# Minibinder design against a Thermanaerothrix GIY-YIG domain-containing protein

Target, a GIY-YIG domain-containing protein from Thermanaerothrix: MKPNPWPSAQGTYGLILWLPQTSQIRVGRLGEHKFPAGWYAYWGSARGHGGIAARIRHHLGLHPTPHWHLDWLRPHAHPVAVFFDESPGRSECQWVQQALTFPGAQVPVCGFGSQDCGQGCPAHLIYFGSSLNLNALANHLGNPEFMFIDMG

Starting binder: QQEEIRRLKLKIRELKRFLKDFGDFMKEAEKNGSGLSEEEMEQLRENYKIFKKILKRLERQLREAQQQ

Modelled complex:
């Protein structure tokens, strides 16, 4: 029985996180930033071995030597759900552009997760506020593949 | 099968921790001073119900796996 429902194919994804307390967090070379309590999405790509499944599994863990900007935020937040597109599908920046038109969406930290982005996105982390209707967000994004972390 | 049981137990523990934090957040928001609208508060309550249902499903799956 396979415990991992996410595809091993390459693609892009959005990891939905919930931060229970407003926190001041250092994010590598970006420095310290205030993260308000509430809902976040981190958009990324999985182009390496193991694809989307391997990358999501990495983000769900805690890492003593952070590699991704998300690794600095992860200990403070609960991962909740994942949106994903297998290749060929939306790019990280297309996800970000679409998500930013959702009512109340904001970029909390410029440069977050976009240092390796060749498309010049301002950031790959989006804040949605203290409350978030996940079904409404899914509908807004065109009803992509979606899974709760604890369901898979 | 032992791996599945261990995985389910971990998921249930993590979801219970989430639900405790989420429930505490909701209680503080309901007291006052949160600035959340009634619509926003209702959305929090709906999210809580969704996650409680997921917990029940995981607990059922664990019971079924343990009966093997």

All structures and binding effects described here were computed rather than measured.

## The W18 patch and the target's 130–133 loop

Trial 1 made R7K, D21E and F25L in the binder's first helix. R7 had grazed the target's P3 and G152, while D21 and F25 lay against its W18, with D21 also hydrogen-bonded to H78. The variant showed poorer predicted binding than the starting design. It sat in a different pose, with K7 and E21 making no steady contact and L25 only brushing the target's T101. Losing the grip around W18 probably mattered, though the mutations could not be separated.

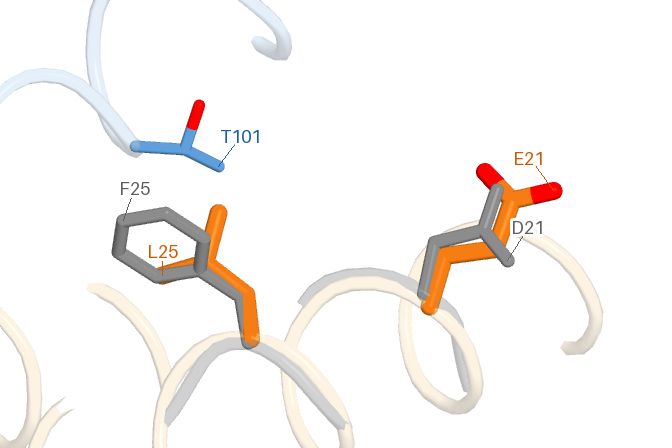
F25L and D21E near the target's T101, with the old binder laid onto the new pose, old side chains in gray, new ones in orange and target residues in blue. Dashes in these pictures mark polar contacts in a single prediction; a bond that most other predictions lack is treated as absent in the text.

Trial 2 made N47S in the second helix, where the asparagine had hydrogen-bonded to the backbone of the target's L132. Carrying N47S, the binder was predicted to attach far less firmly. No reliable pose emerged. Serine is shorter and probably could not reach that backbone.

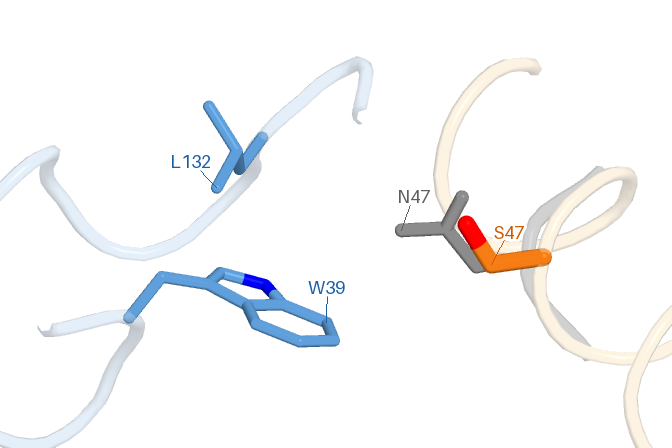
N47S with the target's W39 and L132.

Trial 3 combined L36Y, Q43M and N47D. L36, in the binder's loop, had grazed the target's S130. Q43 had rested on S131, L132 and N133, hydrogen-bonding to the last, and N47 had bonded to L132. According to the prediction, these mutations made the binder much worse at holding the target. Its placement became uncertain. Removing both amides may have undone the hydrogen bonding to the target's loop, and the bulky tyrosine may also have interfered.

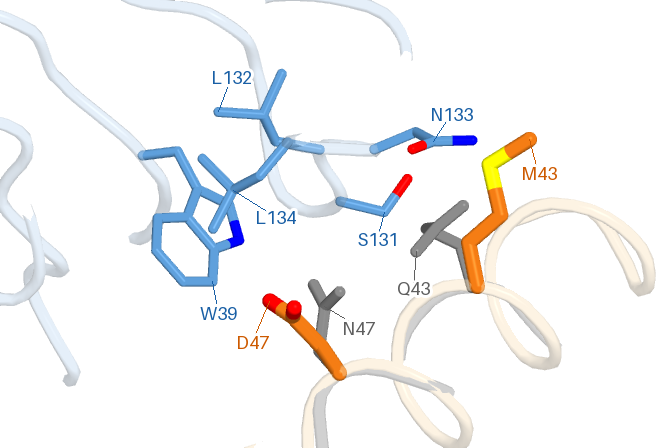
Q43M and N47D laid onto the earlier pose, with the target's W39 and S131 through L134.

## The aromatic surface and the target's C-terminal tail

Trial 4 made K11R, F18L and L44H. Binder K11 had leaned on the target's D150, F18 on W18, H78 and V80, and L44 on S131. In this binder, the mutations reduced predicted binding. The pose shifted: R11 only brushed M151, L18 no longer reached V80, and H44 stayed on S131. D21 gained contact with P20 and E40 a hydrogen bond to S131, but N47 lost its bond to L132 and F51 left W39. The smaller leucine may have filled the hydrophobic patch less well.

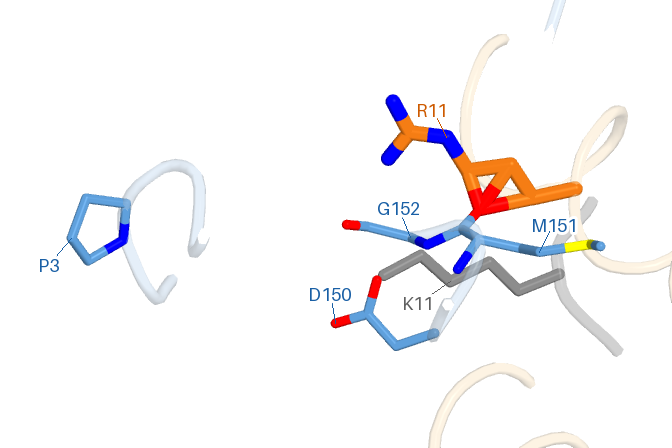
K11R with the target's P3, D150, M151 and G152.

Trial 5 made K11A, F22L and F51G. K11 had touched the target's D150, F22 its W18 and W39, and F51 its W39, V80 and F148. The variant showed far poorer predicted binding. The complex had no dependable arrangement. Removing both rings probably hollowed out the hydrophobic center of the interface, and glycine could also have loosened the second helix.

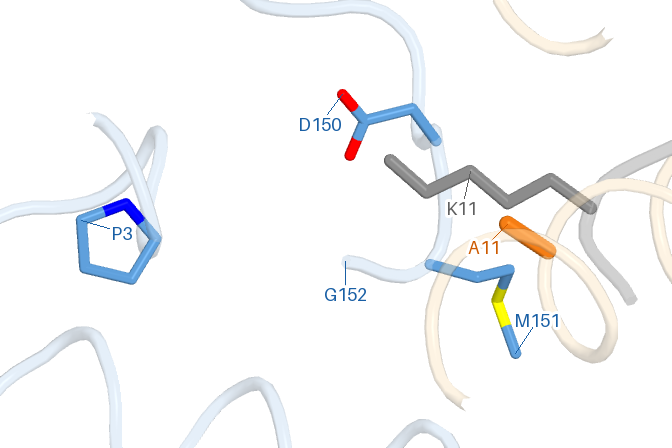
K11A with the target's P3, D150, M151 and G152.

Trial 6 paired D21E, at the binder's contact with W18 and H78, with I50V and I54T, whose isoleucines had both covered the target's F148. Carrying these, the binder was expected to attach much less firmly. No trustworthy pose was found. Smaller or more polar side chains plausibly covered F148 poorly, while the longer glutamate may have misplaced the bond to H78.

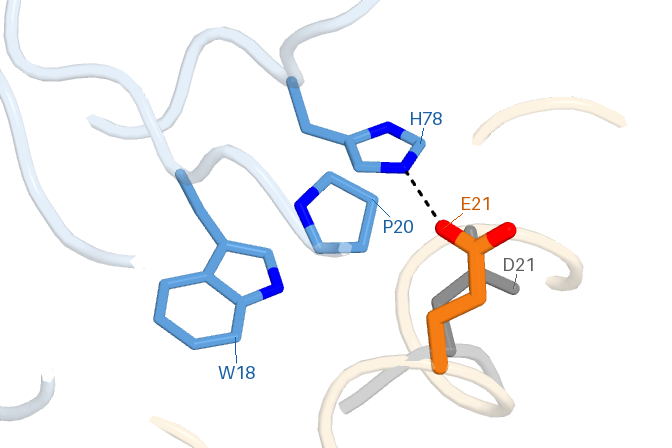
D21E with the target's W18, P20 and H78.

## The edge of the interface around S130 and S131

Trial 7 made L36F alone, at the loop leucine that had lightly touched the target's S130. According to the prediction, it made the binder far worse at holding the target. The pose was no longer well defined. So light a contact did not explain this, but with L36Y in trial 3 it suggested that a ring did not suit the loop.

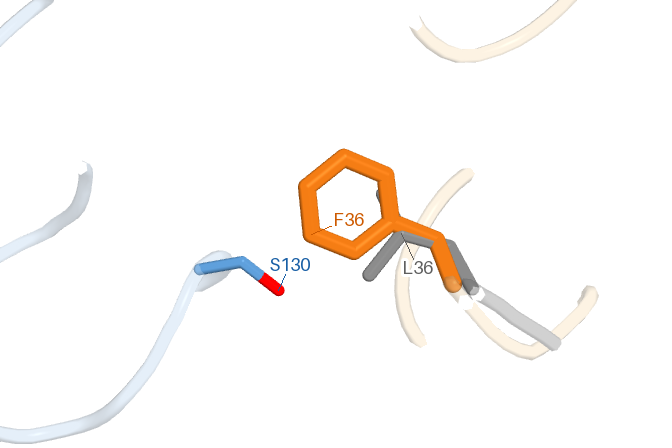
L36F beside the target's S130.

Trial 8 made E40D in the second helix, where the glutamate had rested against the target's S131. In this binder, E40D boosted predicted binding, and the variant replaced the starting design as the best design so far. D40 kept the contact and added a hydrogen bond to S131. The shorter, less flexible side chain probably held its carboxylate at a better distance.

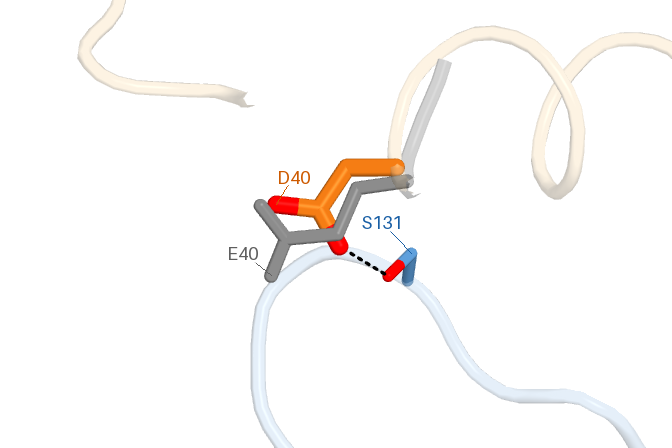
E40D beside the target's S131.

Trial 9 added L10G, N47S and I54M to the E40D design. L10 had made no steady contact, N47 had bonded to the target's L132, and I54 had lain on F148 and M151. The variant showed much poorer predicted binding. It lacked a reliable pose, as N47S alone had, making that mutation the likeliest cause.

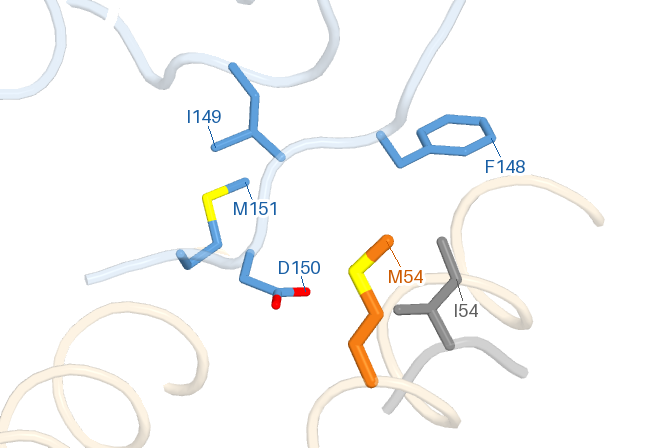
I54M with the target's F148 through M151.

Trial 10 made S37T at a binder loop position with no lasting target contact. Carrying S37T, the binder was predicted to attach about as firmly as the best design so far, and the mutation was not kept. Threonine also stayed clear of the target, so its extra methyl group presumably had little to act on.

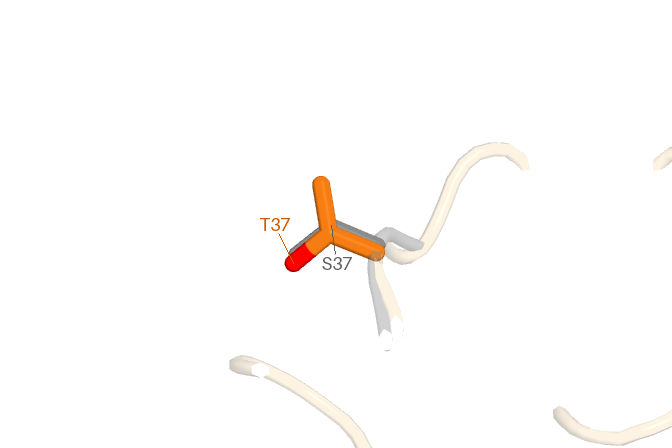
S37T, with no target residue close enough to draw.

Trial 11 made L44T, replacing a leucine that had packed against the target's S131. According to the prediction, it made the binder worse at holding the target. T44 only skimmed S131, and binder L36, Q43 and R57 lost contact with S130, S131 and M151, respectively. Leucine's longer side chain probably helped seat this end of the helix.

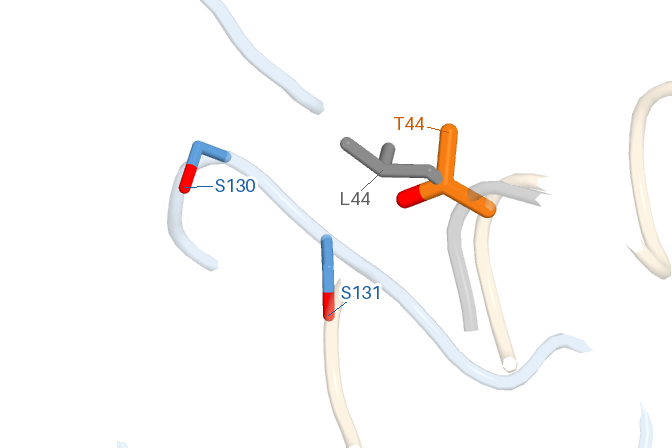
L44T with the target's S130 and S131.

## The tryptophans, F148 and D150

Trial 12 made F22A, where the binder's ring had touched the target's W18 and W39. In this binder, F22A sharply reduced predicted binding. No convincing pose remained. Alanine probably left a gap beside the tryptophans, which offer broad surfaces for hydrophobic packing.

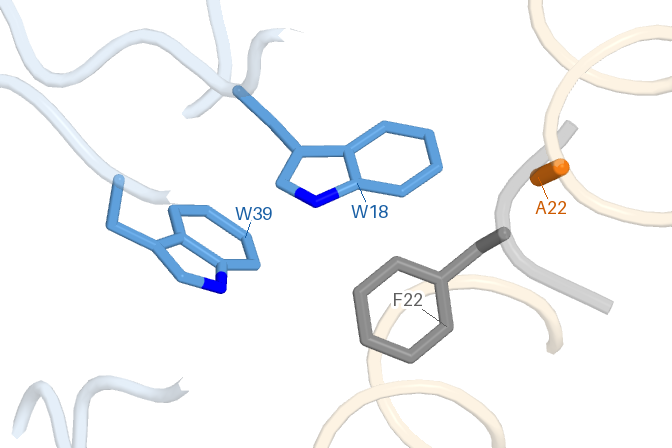
F22A with the target's W18 and W39.

Trial 13 made I54M alone, at the binder's contact with F148 and M151. The variant showed essentially unchanged predicted binding and was not kept. M54 stayed on F148 but left M151. Binder I50 came off F148, R57 came off M151, and K11 lost a hydrogen bond to the G152 backbone. Methionine apparently supplied enough hydrophobic cover for these losses to matter little.

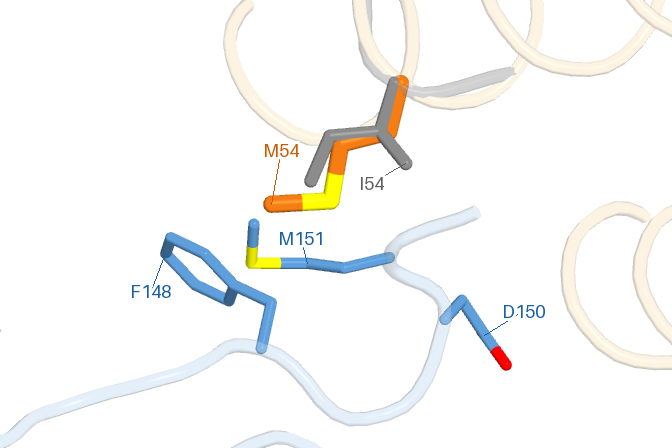
I54M with the target's F148, D150 and M151.

Trial 14 made E14R, L15K and F22M in the first helix. E14 had made no steady contact, L15 had touched the target's D150, and F22 had lain on W18 and W39. Carrying these, the binder was predicted to attach more firmly, and it became the best design so far, with D40 retained.

R14 formed a salt bridge with D150, and K15 hydrogen-bonded to the I149 backbone while still touching D150. M22 kept W18 but not W39. Binder D21 and Q61 gained contact with P20 and G152, while K11 lost its bond to G152. Positive charge beside the acidic tail plausibly helped, and methionine seemed to retain the bulk that alanine had lacked, but no single mutation could be credited.

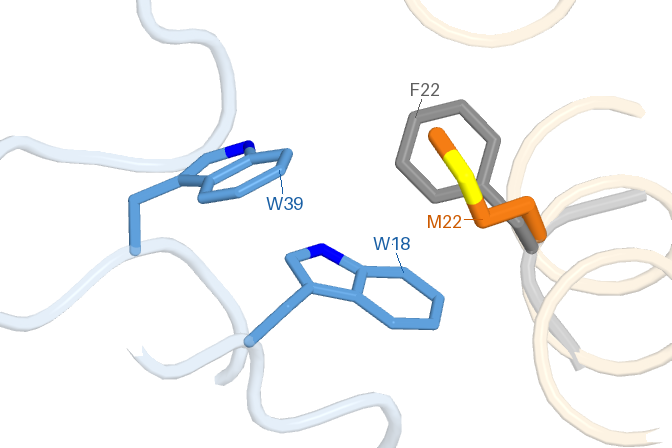
F22M with the target's W18 and W39.

Trial 15 made I54M in this new background, where I54 still touched the target's F148 and M151. According to the prediction, it left the binder no better or worse at holding the target, and I54 was retained. M54 kept both contacts, although I50 left F148 and Q61 left G152. Either hydrophobic side chain again seemed adequate.

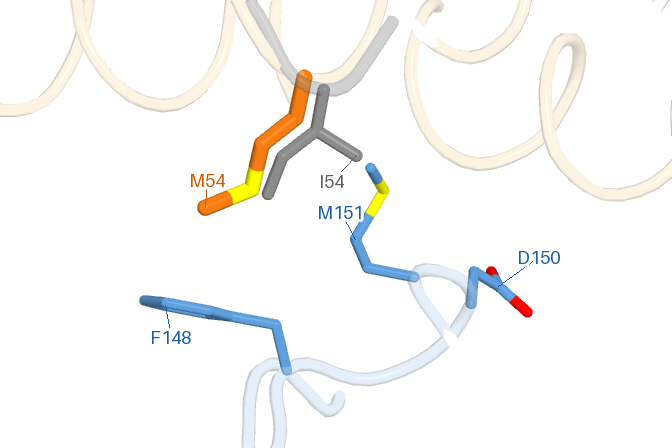
I54M in the updated binder, with the target's F148, D150 and M151.

## Along the two binder helices

Trial 16 made K15L, D40Q and Y48H. K15 had bonded to the target's I149 and touched D150, D40 had bonded to S131, and Y48 had made no steady contact. In this binder, the mutations reduced predicted binding. L15 kept only D150, Q40 merely grazed S131, and H48 stayed clear. The contacts of D21 with P20 and Q61 with G152 also disappeared. Losing hydrogen bonds at both ends of the interface was the likely cost.

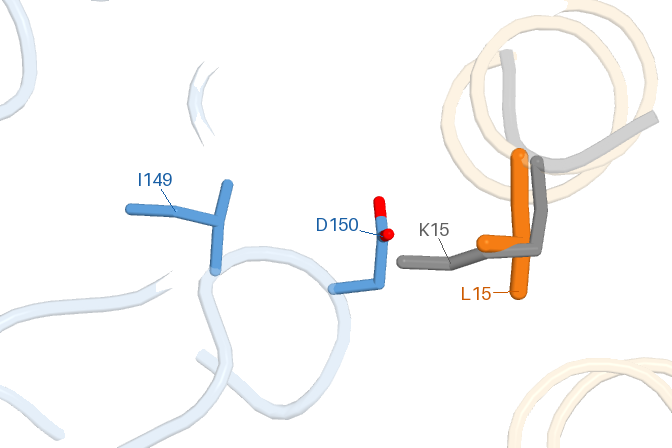
K15L with the target's I149 and D150.

Trial 17 combined K15L, at the contact with I149 and D150, with G35M and Q43R. Loop residue G35 had made no steady contact, while Q43 had spanned the target's S131 to N133. The variant showed far poorer predicted binding. Neither L15 nor M35 held a contact. R43 still touched S131 and N133, but left L132 and hydrogen-bonded to S131 instead of N133. M22 gained W39, while L36 lost S130 and Q61 lost G152. The altered hydrogen bonds could have contributed, as could losing glycine's flexibility in the loop.

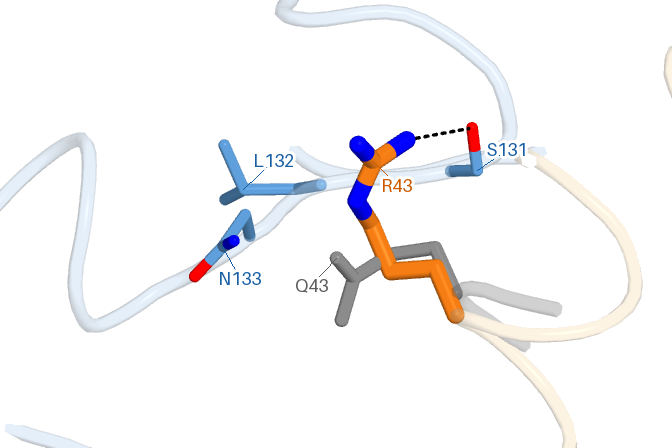
Q43R with the target's S131, L132 and N133.

Trial 18 made L10G alone, at a first-helix position with no steady target contact. Carrying L10G, the binder was expected to attach with about equal firmness, and the mutation was not kept. G10 also stayed off the target. This result and those for I54M further implicated N47S in trial 9.

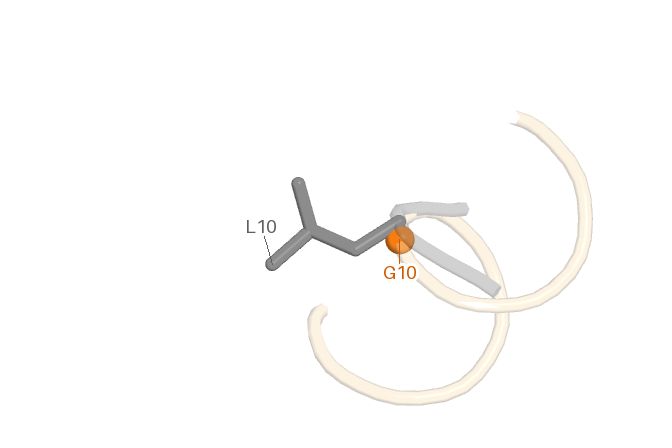
L10G, with no target residue close enough to draw.

Trial 19 made F25L alone, where the binder's ring had rested on the target's W18. According to the prediction, it made the binder much worse at holding the target. L25 still touched W18 and M22 gained W39, but L36 lost S130 and L44 lost S131. The ring may have both covered W18 and braced the binder's loop end, which would also fit trial 1.

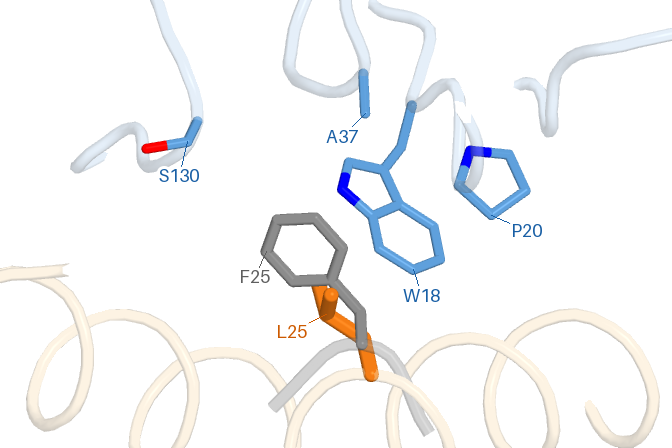
F25L with the target's W18, P20, A37 and S130.

## What this target wants

The best design overall came from trial 14 and carried E14R, L15K, F22M and E40D. It was predicted to bind far better than the starting design, with a confidently modelled interface.

Final binder: QQEEIRRLKLKIRRKKRFLKDMGDFMKEAEKNGSGLSEEDMEQLRENYKIFKKILKRLERQLREAQQQ

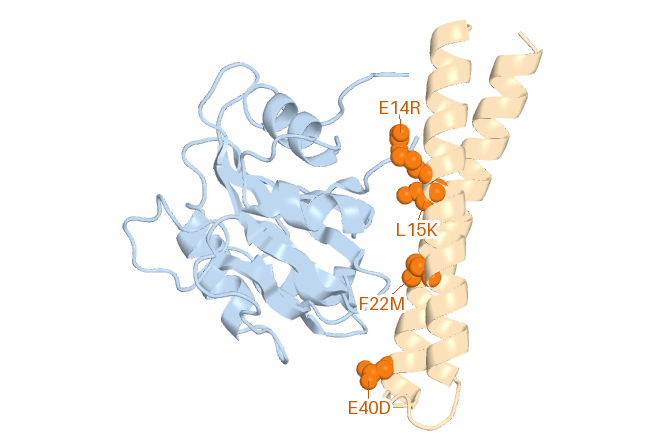
The final complex, with the target in pale blue, the binder in pale orange and the side chains that differ from the start as orange spheres.

The predictions favored large hydrophobic side chains over the target's W18, W39, V80 and F148. Binder position 25 needed its phenylalanine, position 22 accommodated phenylalanine or methionine, and position 54 isoleucine or methionine. F18, I50 and F51 completed this surface, with D21 bonding to H78, although these were only changed in combinations.

Along the target's 130–133 loop, the predictions favored precisely sized partners: D40 for S131, N47 for the L132 backbone, and leucines at 36 and 44. Q43, bonded to N133, also appeared worth keeping. Near I149 and D150, they favored basic R14 and K15, introduced together with M22.

The changes to avoid, on these predictions, were shrinking the hydrophobic center, shortening N47 or L44, and placing an aromatic ring at 36. Binder positions 10 and 37 tolerated the substitutions tried but offered no predicted gain.